The target is a TfoX N-terminal domain-containing protein.

Target sequence: MPYTEATIQRIREILQQKGADFYEKAMFGGICFMVDDKMLCACKIDKDTKEDRLMCRLSPQASEEALKQDGITPMDFTGKSMKGYIYVEAAAFASTRDLNHWLQLCLDYNPLAKASKKAK

Starting antibody Fv, numbered sequentially along each chain (H: heavy, L: light; target residues unprefixed): VH: EVQLVQSGAEVKKPGSSVKVSCKASGGSLRDYTDSWVRQAPGQGLEWMGVIVLFFDVTNYAQKFQGRVTITADESTSTAYMELSSLRSEDTAVYYCARGHLKYYLNFLQYWGQGTLVTVSS VL: NFMLTQPHSVSESPGKTVTISCTRSSGSISSDYVQWYQQRPGSAPTTVIYEDNKRPSGVPDRFSGSIDSSSNSASLTISGLKTEDEADYYCQSQEPENLNLVFGGGTKLTVL

Computed backbone of the complex, before any changes:
């Protein structure tokens, strides 16, 4: 069985502590956390590594800075630039302090992020 | 459960364009991919392209690049595929197909009934 | 780019077991999930296997999927063959760096 449940619970606890009003959707083979109807982050077990991996939506500036670190890669599996989207490997969020850091960066950007739907 | 209903069969002349619609009942378009697959008479399935509204991404098979355009209208829950500069070898049944994004991006779970496009002089 | 190669046709008697192969030409078969679709004459395809070996609701458990990394192939196995299993079967995978879907050429299954 995947370890996604344990990691999902860690994310829930931190978002609750931060007072975020979030809900969850099954997305991308894992769980996507939504705040204000916008993607905050997602988590799934990577088929190749067998470890949890976060997908984080950050500001362009924060994502550029994050990509300088080990264990952080751009989200580009569509063959096109996914500006502001990064993958965070398990080692880079292993501690509660590190996971808290990534979630705070996601929360900082979320009010500025473009809504996923362009409703009329 | 998602149902996909496509527009009706069309007869077209070479050099013209066709635009096939695919209307979904159930679910939000942003929760799905929308792929287009065609099948010439007696032949296999051929992938043409995809739109992923969640990421605002389209991607087309190299064979169709420049001739195909895939769009979606969330307000009507309808996706469209337009193929231009039609030739006789474009005669085929055209399918829309959708996969829920809860899976990774590569699964065609629901299929429309197909739209026969006949290109003849 | 890679190709998925399937036998053009297979046949077997009712009650027996058939295996349809799907061989990937370059890169690993394991780099992305393999799906299998059944298409009866005059109908749209339907999914019989997704994510290598999972069955959608309503697909009988006599349909199974497997991956063989050593031969770089996927297989669809249908046990207890029934005449309604007579159809075309397609494997499908995705290019690892993009959303391009690749279909196998299809296999016509005849149940004699």
């Amino acid at each position: 069985m995947p370890y996604t449940e344990a990691t999902i619970q860690r994310i829930r606890e931190i978002l609750q502590q931060k007072g975020a009003d979030f809900y969850e959707k099954a997305m991308f083979g894992g769980i996507c956390f939504m705040v204000d109807d916008k993607m905050l982050c997602a988590c799934k077990i990577d088929k190749d590594t067998k470890e949890d991996r976060l997908m984080c939506r950050l500001s362009p500036q924060a994502s550029e800075e994050a990509l300088k670190q080990d264990g952080i890669t751009p989200m580009d599996f569509t063959g096109k630039s996914m500006k502001g989207y990064i993958y965070v490997e398990a080692a880079a969020f292993a501690s509660t302090r590190d996971l808290n850091h990534w979630l705070q960066l996601c929360l900082d950007y979320n009010p500025l992020a473009k809504a996923s739907k362009k409703a009329k | 459960e998602v149902q996909l209903v496509q527009s009706g069969a069309e007869v077209k002349k070479p050099g013209s364009s066709v635009k096939v619609s695919c209307k979904a009942s159930g679910g939000s378009l942003r929760d799905y991919t929308d792929s287009w697959v065609r099948q010439a008479p007696g032949q296999g399935l051929e992938w043409m392209g995809v739109i992923v509204l969640f990421f605002d991404v389209t991607n087309y098979a190299q064979k169709f690049q420049g001739r195909v355009t895939i769009t979606a209208d969330e307000s009507t829950s309808t996706a469209y595929m337009e193929l231009s500069s039609l030739r006789s070898e474009d005669t085929a049944v055209y399918y829309c197909a959708r996969g829920h994004l809860k899976y990774y991006l590569n699964f065609l779970q629901y299929w429309g009934q197909g739209t026969l496009v006949t290109v003849s002089s | 780019n890679f190709m998925l190669t399937q036998p053009h046709s297979v046949s077997e008697s009712p009650g027996k077991t058939v295996t349809i192969s799907c061989t990937r030409s370059s890169g690993s078969i394991s780099s992305d999930y393999v799906q299998w679709y059944q298409q009866r004459p005059g109908s749209a395809p339907t999914t019989v296997i997704y994510e290598d070996n999972k069955r959608p609701s309503g697909v009988p458990d006599r349909f199974s999927g497997s991956i063989d990394s050593s031969s770089n192939s996927a297989s669809l196995t249908i046990s207890g063959l029934k005449t309604e299993d007579e159809a075309d079967y397609y494997c499908q995978s995705q290019e690892p760096e993009n959303l391009n879907l690749v279909f196998g050429g299809g296999t016509k299954l005849t149940v004699l």

All structures and binding changes here are computed predictions, and none has been checked by measurement.

## Variant 1

Does L:Y33I/L:E97N help or hurt?

Result: Neither, by prediction. In CDR-L1, the ring of L:Y33 rests against target K47, whereas the smaller isoleucine finds no lasting partner. In CDR-L3, asparagine only grazes the target's D76–G79 stretch, as glutamate did. H:R30 also loses its hydrogen bond to the S116 backbone. These contacts seem dispensable here, and the starting design remains the parent, the best so far.

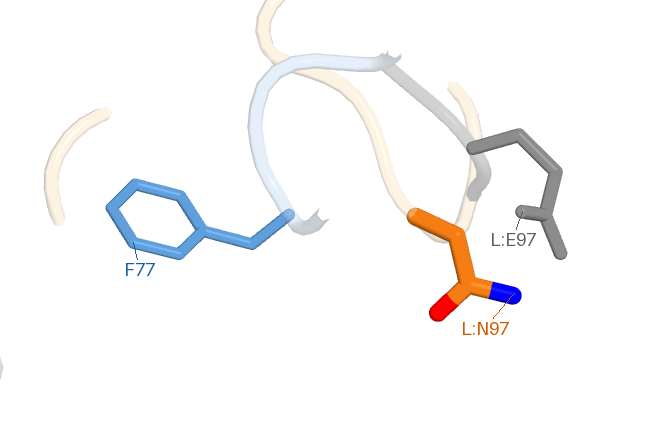
L:E97N near target F77, with the old side chain gray, the new one orange and target residues blue. These views use one predicted model apiece and draw its polar contacts as dashes; the text goes by what most predictions agree on, which may be fewer bonds.

## Variant 2

Is the H:D31F/L:E97M version a better binder than the parent?

Result: No, they are predicted to be on par. In CDR-H1, phenylalanine trades a salt bridge with K25 for packing against K25 and M27. L:M97 reaches Y87 and forms a main-chain hydrogen bond with F77. Elsewhere, H:R30 moves its hydrogen bond from S116 to D37 and leaves K117, while H:Y104 leaves K44. Gains and losses may cancel, and neither mutation is kept.

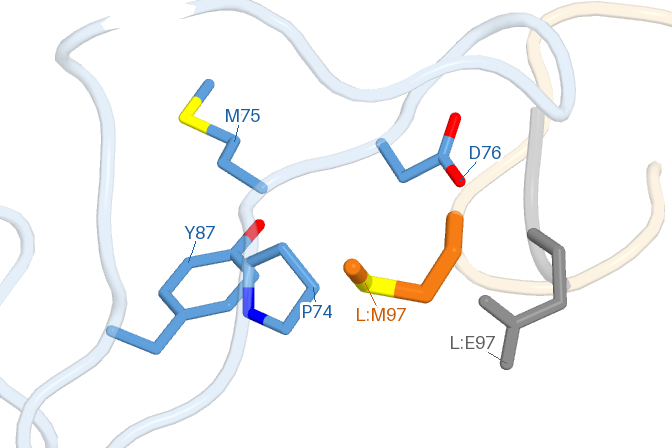
L:E97M among target P74, M75, D76 and Y87, with the old binder laid onto the new pose.

## Variant 3

Which way does affinity move with L:D52Y/L:N98T?

Result: Nowhere; computed affinity stays put. Tyrosine gives up the CDR-L2 salt bridge to K47 and gains nothing steady, while L:D32 and L:Y33 also let go of that lysine. L:T98, like the asparagine before it, merely skims the F77 loop. Three partners leave K47 without evident cost, perhaps because a flexible loop lysine is served equally well by water. The parent stands.

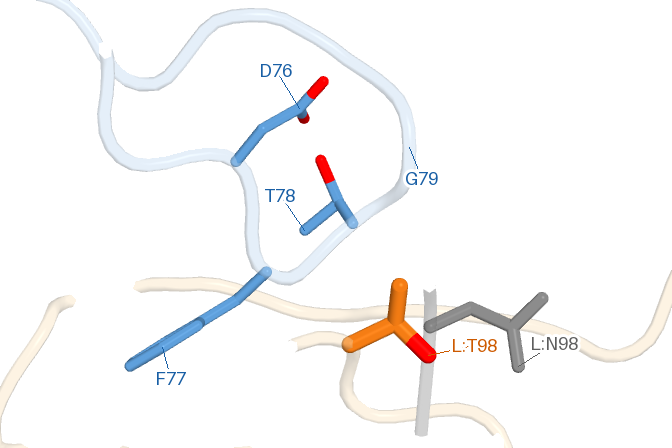
L:N98T beside target D76, F77, T78 and G79.

## Variant 4

Is the antibody a worse binder after H:Y104D/L:E97R?

Result: No, it is predicted to bind better. In CDR-H3, a tyrosine that leaned on K44 becomes an aspartate that forms a salt bridge with it. Where L:E97 hardly reached the target, the long arginine pairs with D46 and hydrogen-bonds to T73, although it approaches the positive R53. L:D32 loses its backbone hydrogen bond to K47.

Matching the opposite charges of strand residues K44 and D46 plausibly outweighs these costs, but the credit cannot be divided between the mutations. Both enter the new parent.

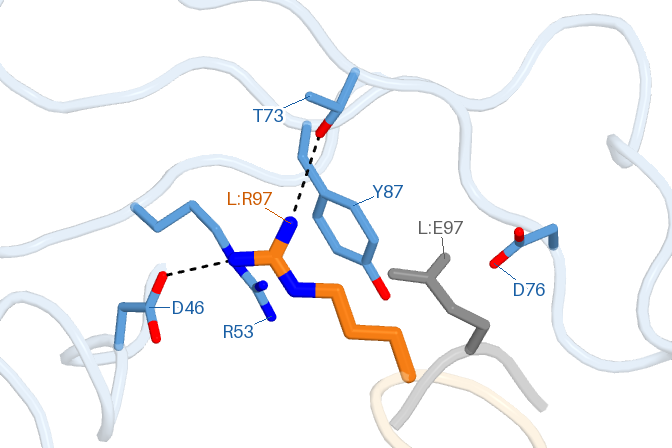
L:E97R among target D46, R53, T73, D76 and Y87, with the old binder laid onto the new pose.

## Variant 5

Is H:K102E/H:L105P bad news for binding?

Result: No, the prediction is neutral. Despite the charge reversal, H:E102 still touches A26 and bonds to G29 through the main chain, which needs no particular side-chain charge. Further along CDR-H3, proline keeps leucine's contact with F28 but not with F77. Neighbours readjust: H:F54 trades F28 for M34, H:F55 gains M39, H:N59 bonds to the T78 backbone and H:L101 leaves M27. The pair is not carried forward.

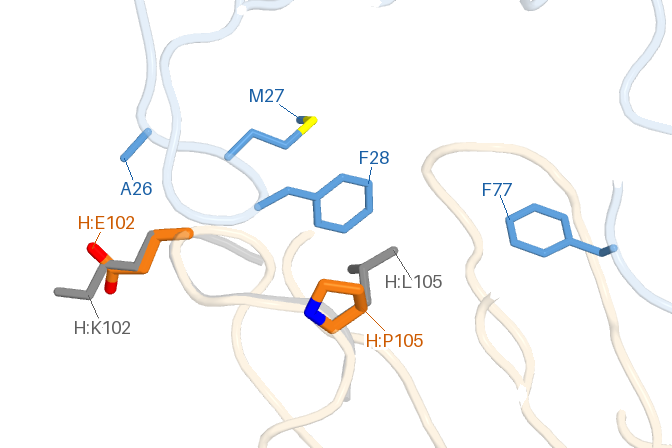
H:K102E/H:L105P with target A26, M27, F28 and F77.

## Variant 6

Does L:S31K/L:Y33R help binding or hurt it?

Result: It hurts predicted binding. Lysine lies against D48, which serine only brushed, and arginine takes over tyrosine's contact with K47. L:D32 even regains its hydrogen bond there, so the contacts alone do not explain the decline. One possibility is that extra positive charge in CDR-L1 is unwelcome so near K47. The parent is retained.

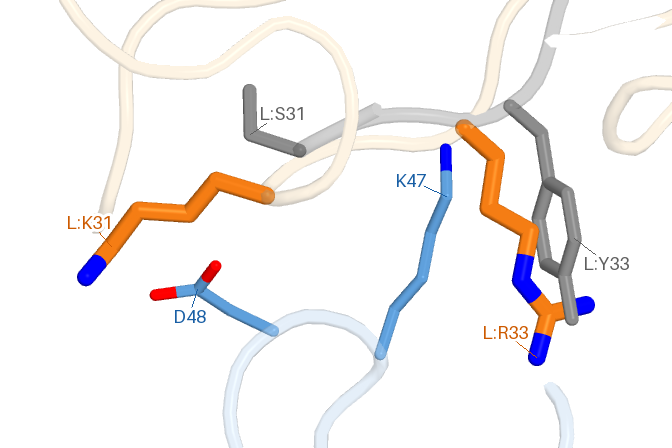
L:S31K/L:Y33R facing target K47 and D48.

## Variant 7

Does H:D31E/H:F54I make a better binder than the parent?

Result: No, a poorer one is predicted. The longer glutamate forms a salt bridge with K25, which H:D31 scarcely reaches in this parent. In CDR-H2, H:F54 lies against M27, F28 and M39, whereas isoleucine touches M27 and M34. The pose shifts: H:F55 and H:R30 find new contacts, but H:F55 leaves M82, H:N59 leaves T78 and H:L105 leaves F77.

A branched side chain may fill this hydrophobic patch less well than a flat ring, though neither mutation is tested alone. Both are dropped.

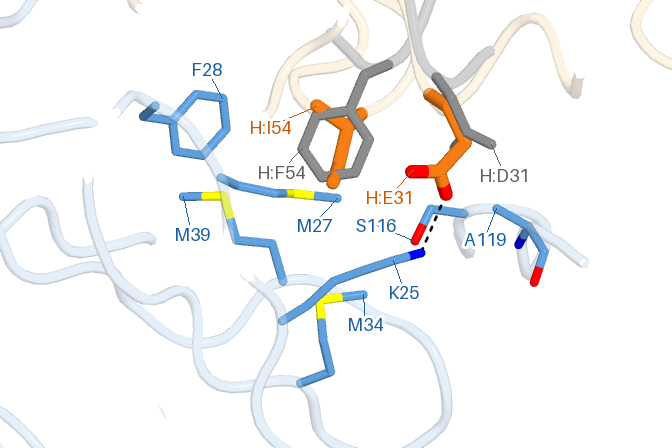
H:D31E/H:F54I with target residues including K25, M27, F28, M34 and M39.

## Variant 8

In which direction does L:N98R move affinity?

Result: Upward, according to the prediction. L:N98 in CDR-L3 sits against F77, while arginine only brushes D76 through G79. Elsewhere, L:S31 gains a hydrogen bond to D48. This single mutation owns the improvement, yet its own contacts offer little explanation. Longer-range attraction to the acidic D76 is conceivable. L:R98 joins the parent.

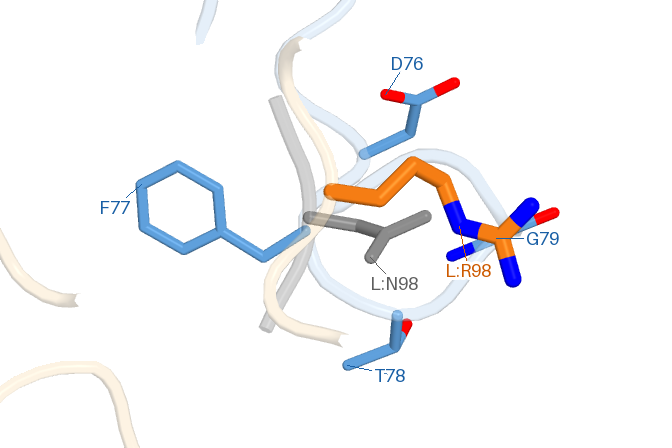
L:N98R alongside target D76, F77, T78 and G79.

## Variant 9

Does L:S30G leave the antibody a worse binder than the parent?

Result: No, it is expected to bind about the same. This CDR-L1 residue hydrogen-bonds to K47 through its backbone, and glycine does so too. The serine side chain apparently adds little, and the parent is unchanged.

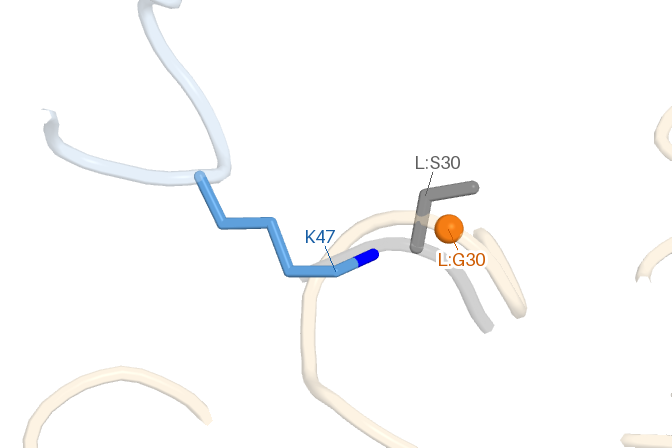
L:S30G next to target K47.

## Variant 10

Frankly, is H:R30E/H:F55K bad news?

Result: Yes, predicted binding suffers badly. H:F55 in CDR-H2 nestles among F28, M55, M75, F77, M82 and Y85. Lysine keeps only Y85 and brings its charge close to the positive R57. In CDR-H1, glutamate gives up arginine's hold on S116 and K117 and touches K118 instead. The bond from L:S31 to D48 also disappears.

Putting a charge where a ring filled a methionine-rich, aromatic pocket is the likeliest cause, although H:R30E may contribute. Neither is kept.

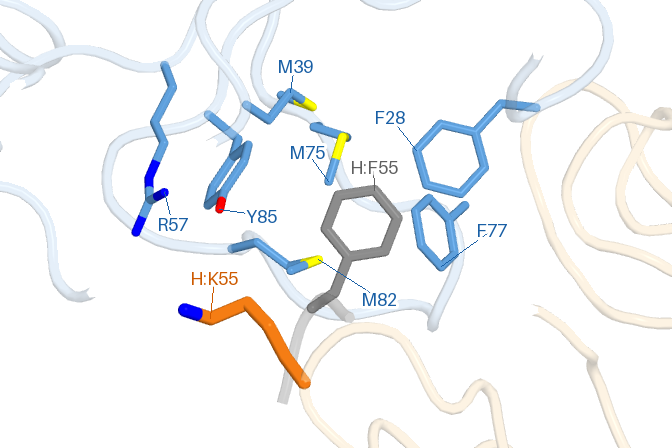
H:F55K amid target F28, M39, R57, M75, F77, M82 and Y85.

## Variant 11

Is L:D52I a help or a hindrance?

Result: Neither, as modelled. Isoleucine loses the CDR-L2 salt bridge to K47 and makes no stable contact, and L:S30 loses its bond to that lysine too. K47 pairs instead with H:D104 and L:D32, so nearby acids seem able to cover for one another. The parent keeps L:D52.

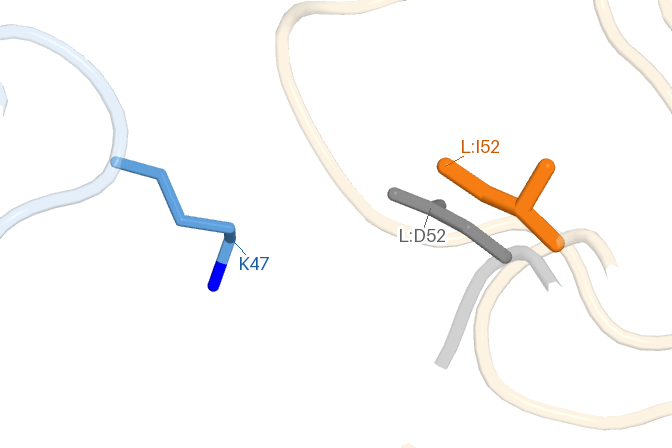
L:D52I near target K47.

## Variant 12

Does the H:L101Y version bind better than the parent?

Result: No, the two are level in the prediction. Tyrosine preserves this CDR-H3 position's contact with M27 and its main-chain hydrogen bond with F28. It adds packing against F28, and L:R97 settles against R53. Extra contact need not mean extra affinity, and leucine stays.

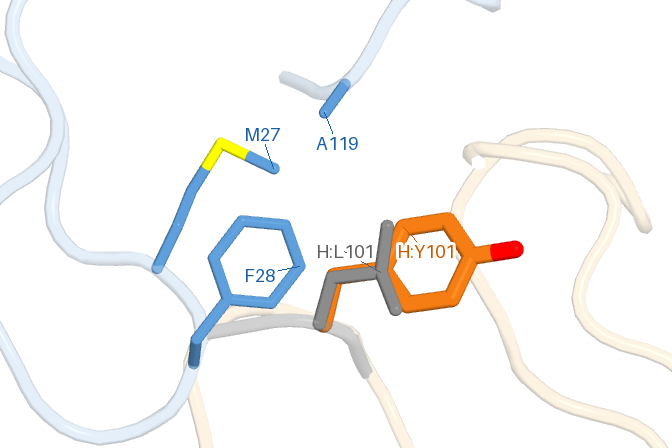
L101Y of the heavy chain with target M27, F28 and A119.

## Variant 13

Where does affinity go with H:V52L/L:R98Q?

Result: Computed affinity goes up. H:V52 in CDR-H2 has no steady partner, but leucine, one carbon larger, reaches F77. Glutamine, like arginine, only skims the target around D76 and F77. L:R97 gains contact with Y87, while L:S31 loses its bond to D48.

Fuller hydrophobic cover for F77 is a reasonable explanation, though the two mutations are not separated. The result also suggests that light-chain position 98 does not require a positive charge. Both pass into the parent.

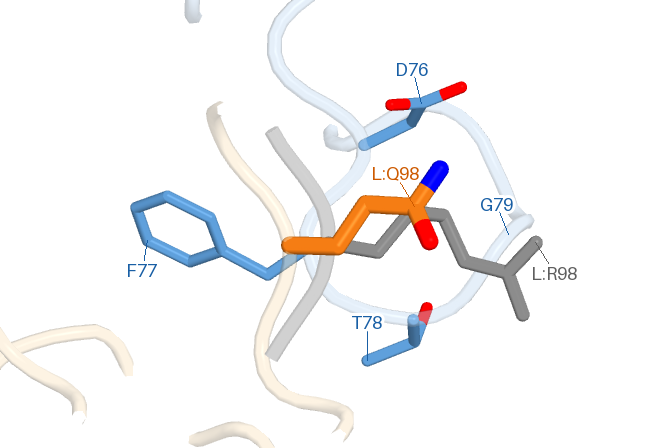
L:R98Q beside target D76, F77, T78 and G79.

## Variant 14

Is binding worse after H:Y103L/H:D104S?

Result: Yes, it is predicted to be worse. In CDR-H3, leucine has the same glancing contact with F28 and G29 as H:Y103. The uncharged serine loses the salt bridge to K44 and finds no replacement. That fits variant 4, where the bridge accompanies an improvement, although losing H:Y103 could also affect the loop's shape. The parent stands.

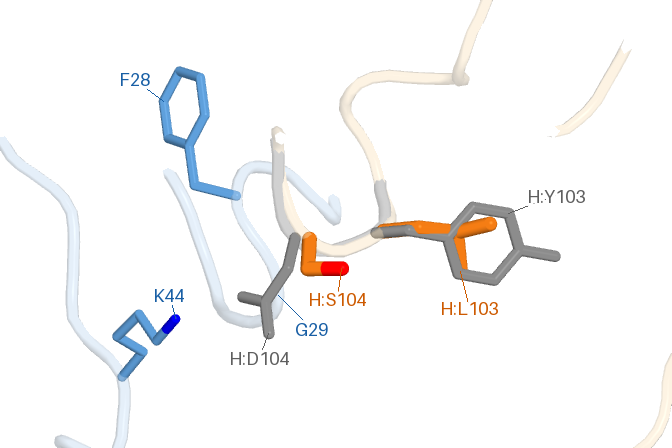
H:Y103L/H:D104S with target F28, G29 and K44.

## Variant 15

Does H:V57Y spell trouble for binding?

Result: Yes, modelled binding falls sharply. The compact valine in CDR-H2 touches M82, whereas tyrosine lies against F77. H:L52 loses its contact with F77, L:L99 loses its main-chain hydrogen bond to the same residue, and H:F55 leaves M39. New contacts from H:L101 to F28 and from L:Q98 to T78 do not compensate. The large ring probably crowds an already well-filled site, and the mutation is dropped.

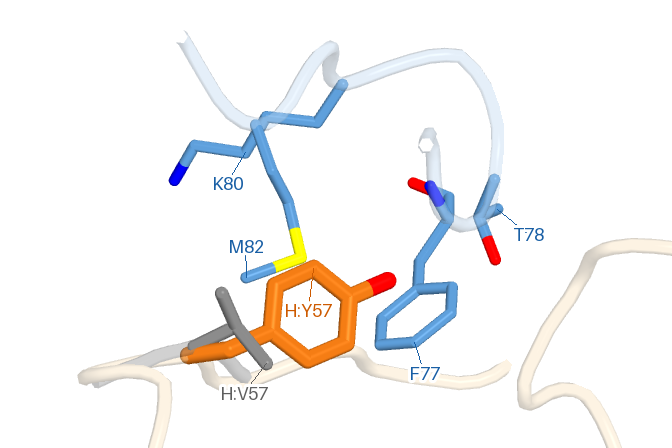
H:V57Y among target F77, T78, K80 and M82.

## What does this target want?

The best design overall is variant 13, which carries H:V52L/H:Y104D/L:E97R/L:N98Q relative to the start and is predicted to bind far better than it.

Final sequence: VH: EVQLVQSGAEVKKPGSSVKVSCKASGGSLRDYTDSWVRQAPGQGLEWMGVILLFFDVTNYAQKFQGRVTITADESTSTAYMELSSLRSEDTAVYYCARGHLKYDLNFLQYWGQGTLVTVSS VL: NFMLTQPHSVSESPGKTVTISCTRSSGSISSDYVQWYQQRPGSAPTTVIYEDNKRPSGVPDRFSGSIDSSSNSASLTISGLKTEDEADYYCQSQEPRQLNLVFGGGTKLTVL

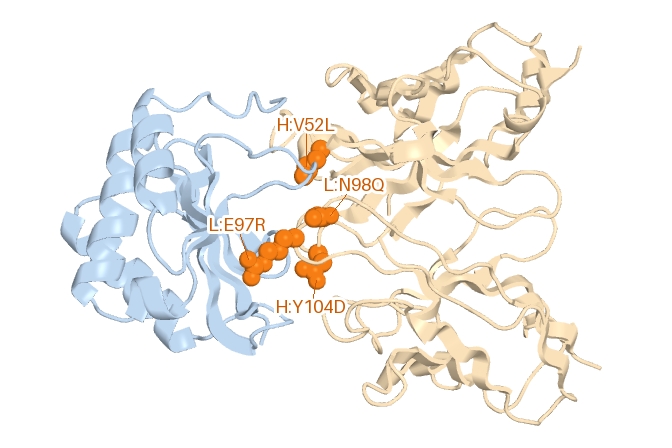
The whole final complex, with the target pale blue, the binder pale orange and side chains that differ from the start as orange spheres.

The predictions favor a hydrophobic core built on CDR-H2. Aromatic H:F54 and H:F55 cover target F28 and the surrounding methionines, while H:L52, H:F55, H:L105 and L:L99 gather around F77. A small side chain, H:V57, suits the space beside M82. H:L101 and H:K102 supply main-chain hydrogen bonds to F28 and G29, and both positions tolerate the substitutions tried.

Beside this core, the predictions favor matched charges: acidic H:D104 for K44, and basic L:R97 for D46 and, in the final design, E89. Light-chain position 98 does well with arginine or glutamine, for unclear reasons, and individual contacts with K47 appear replaceable.

The changes to avoid are bulk at H:V57 and, judging from paired mutations, a positive charge at H:F55, loss of the H:F54 ring, loss of the H:D104 acid and added positive charge in CDR-L1.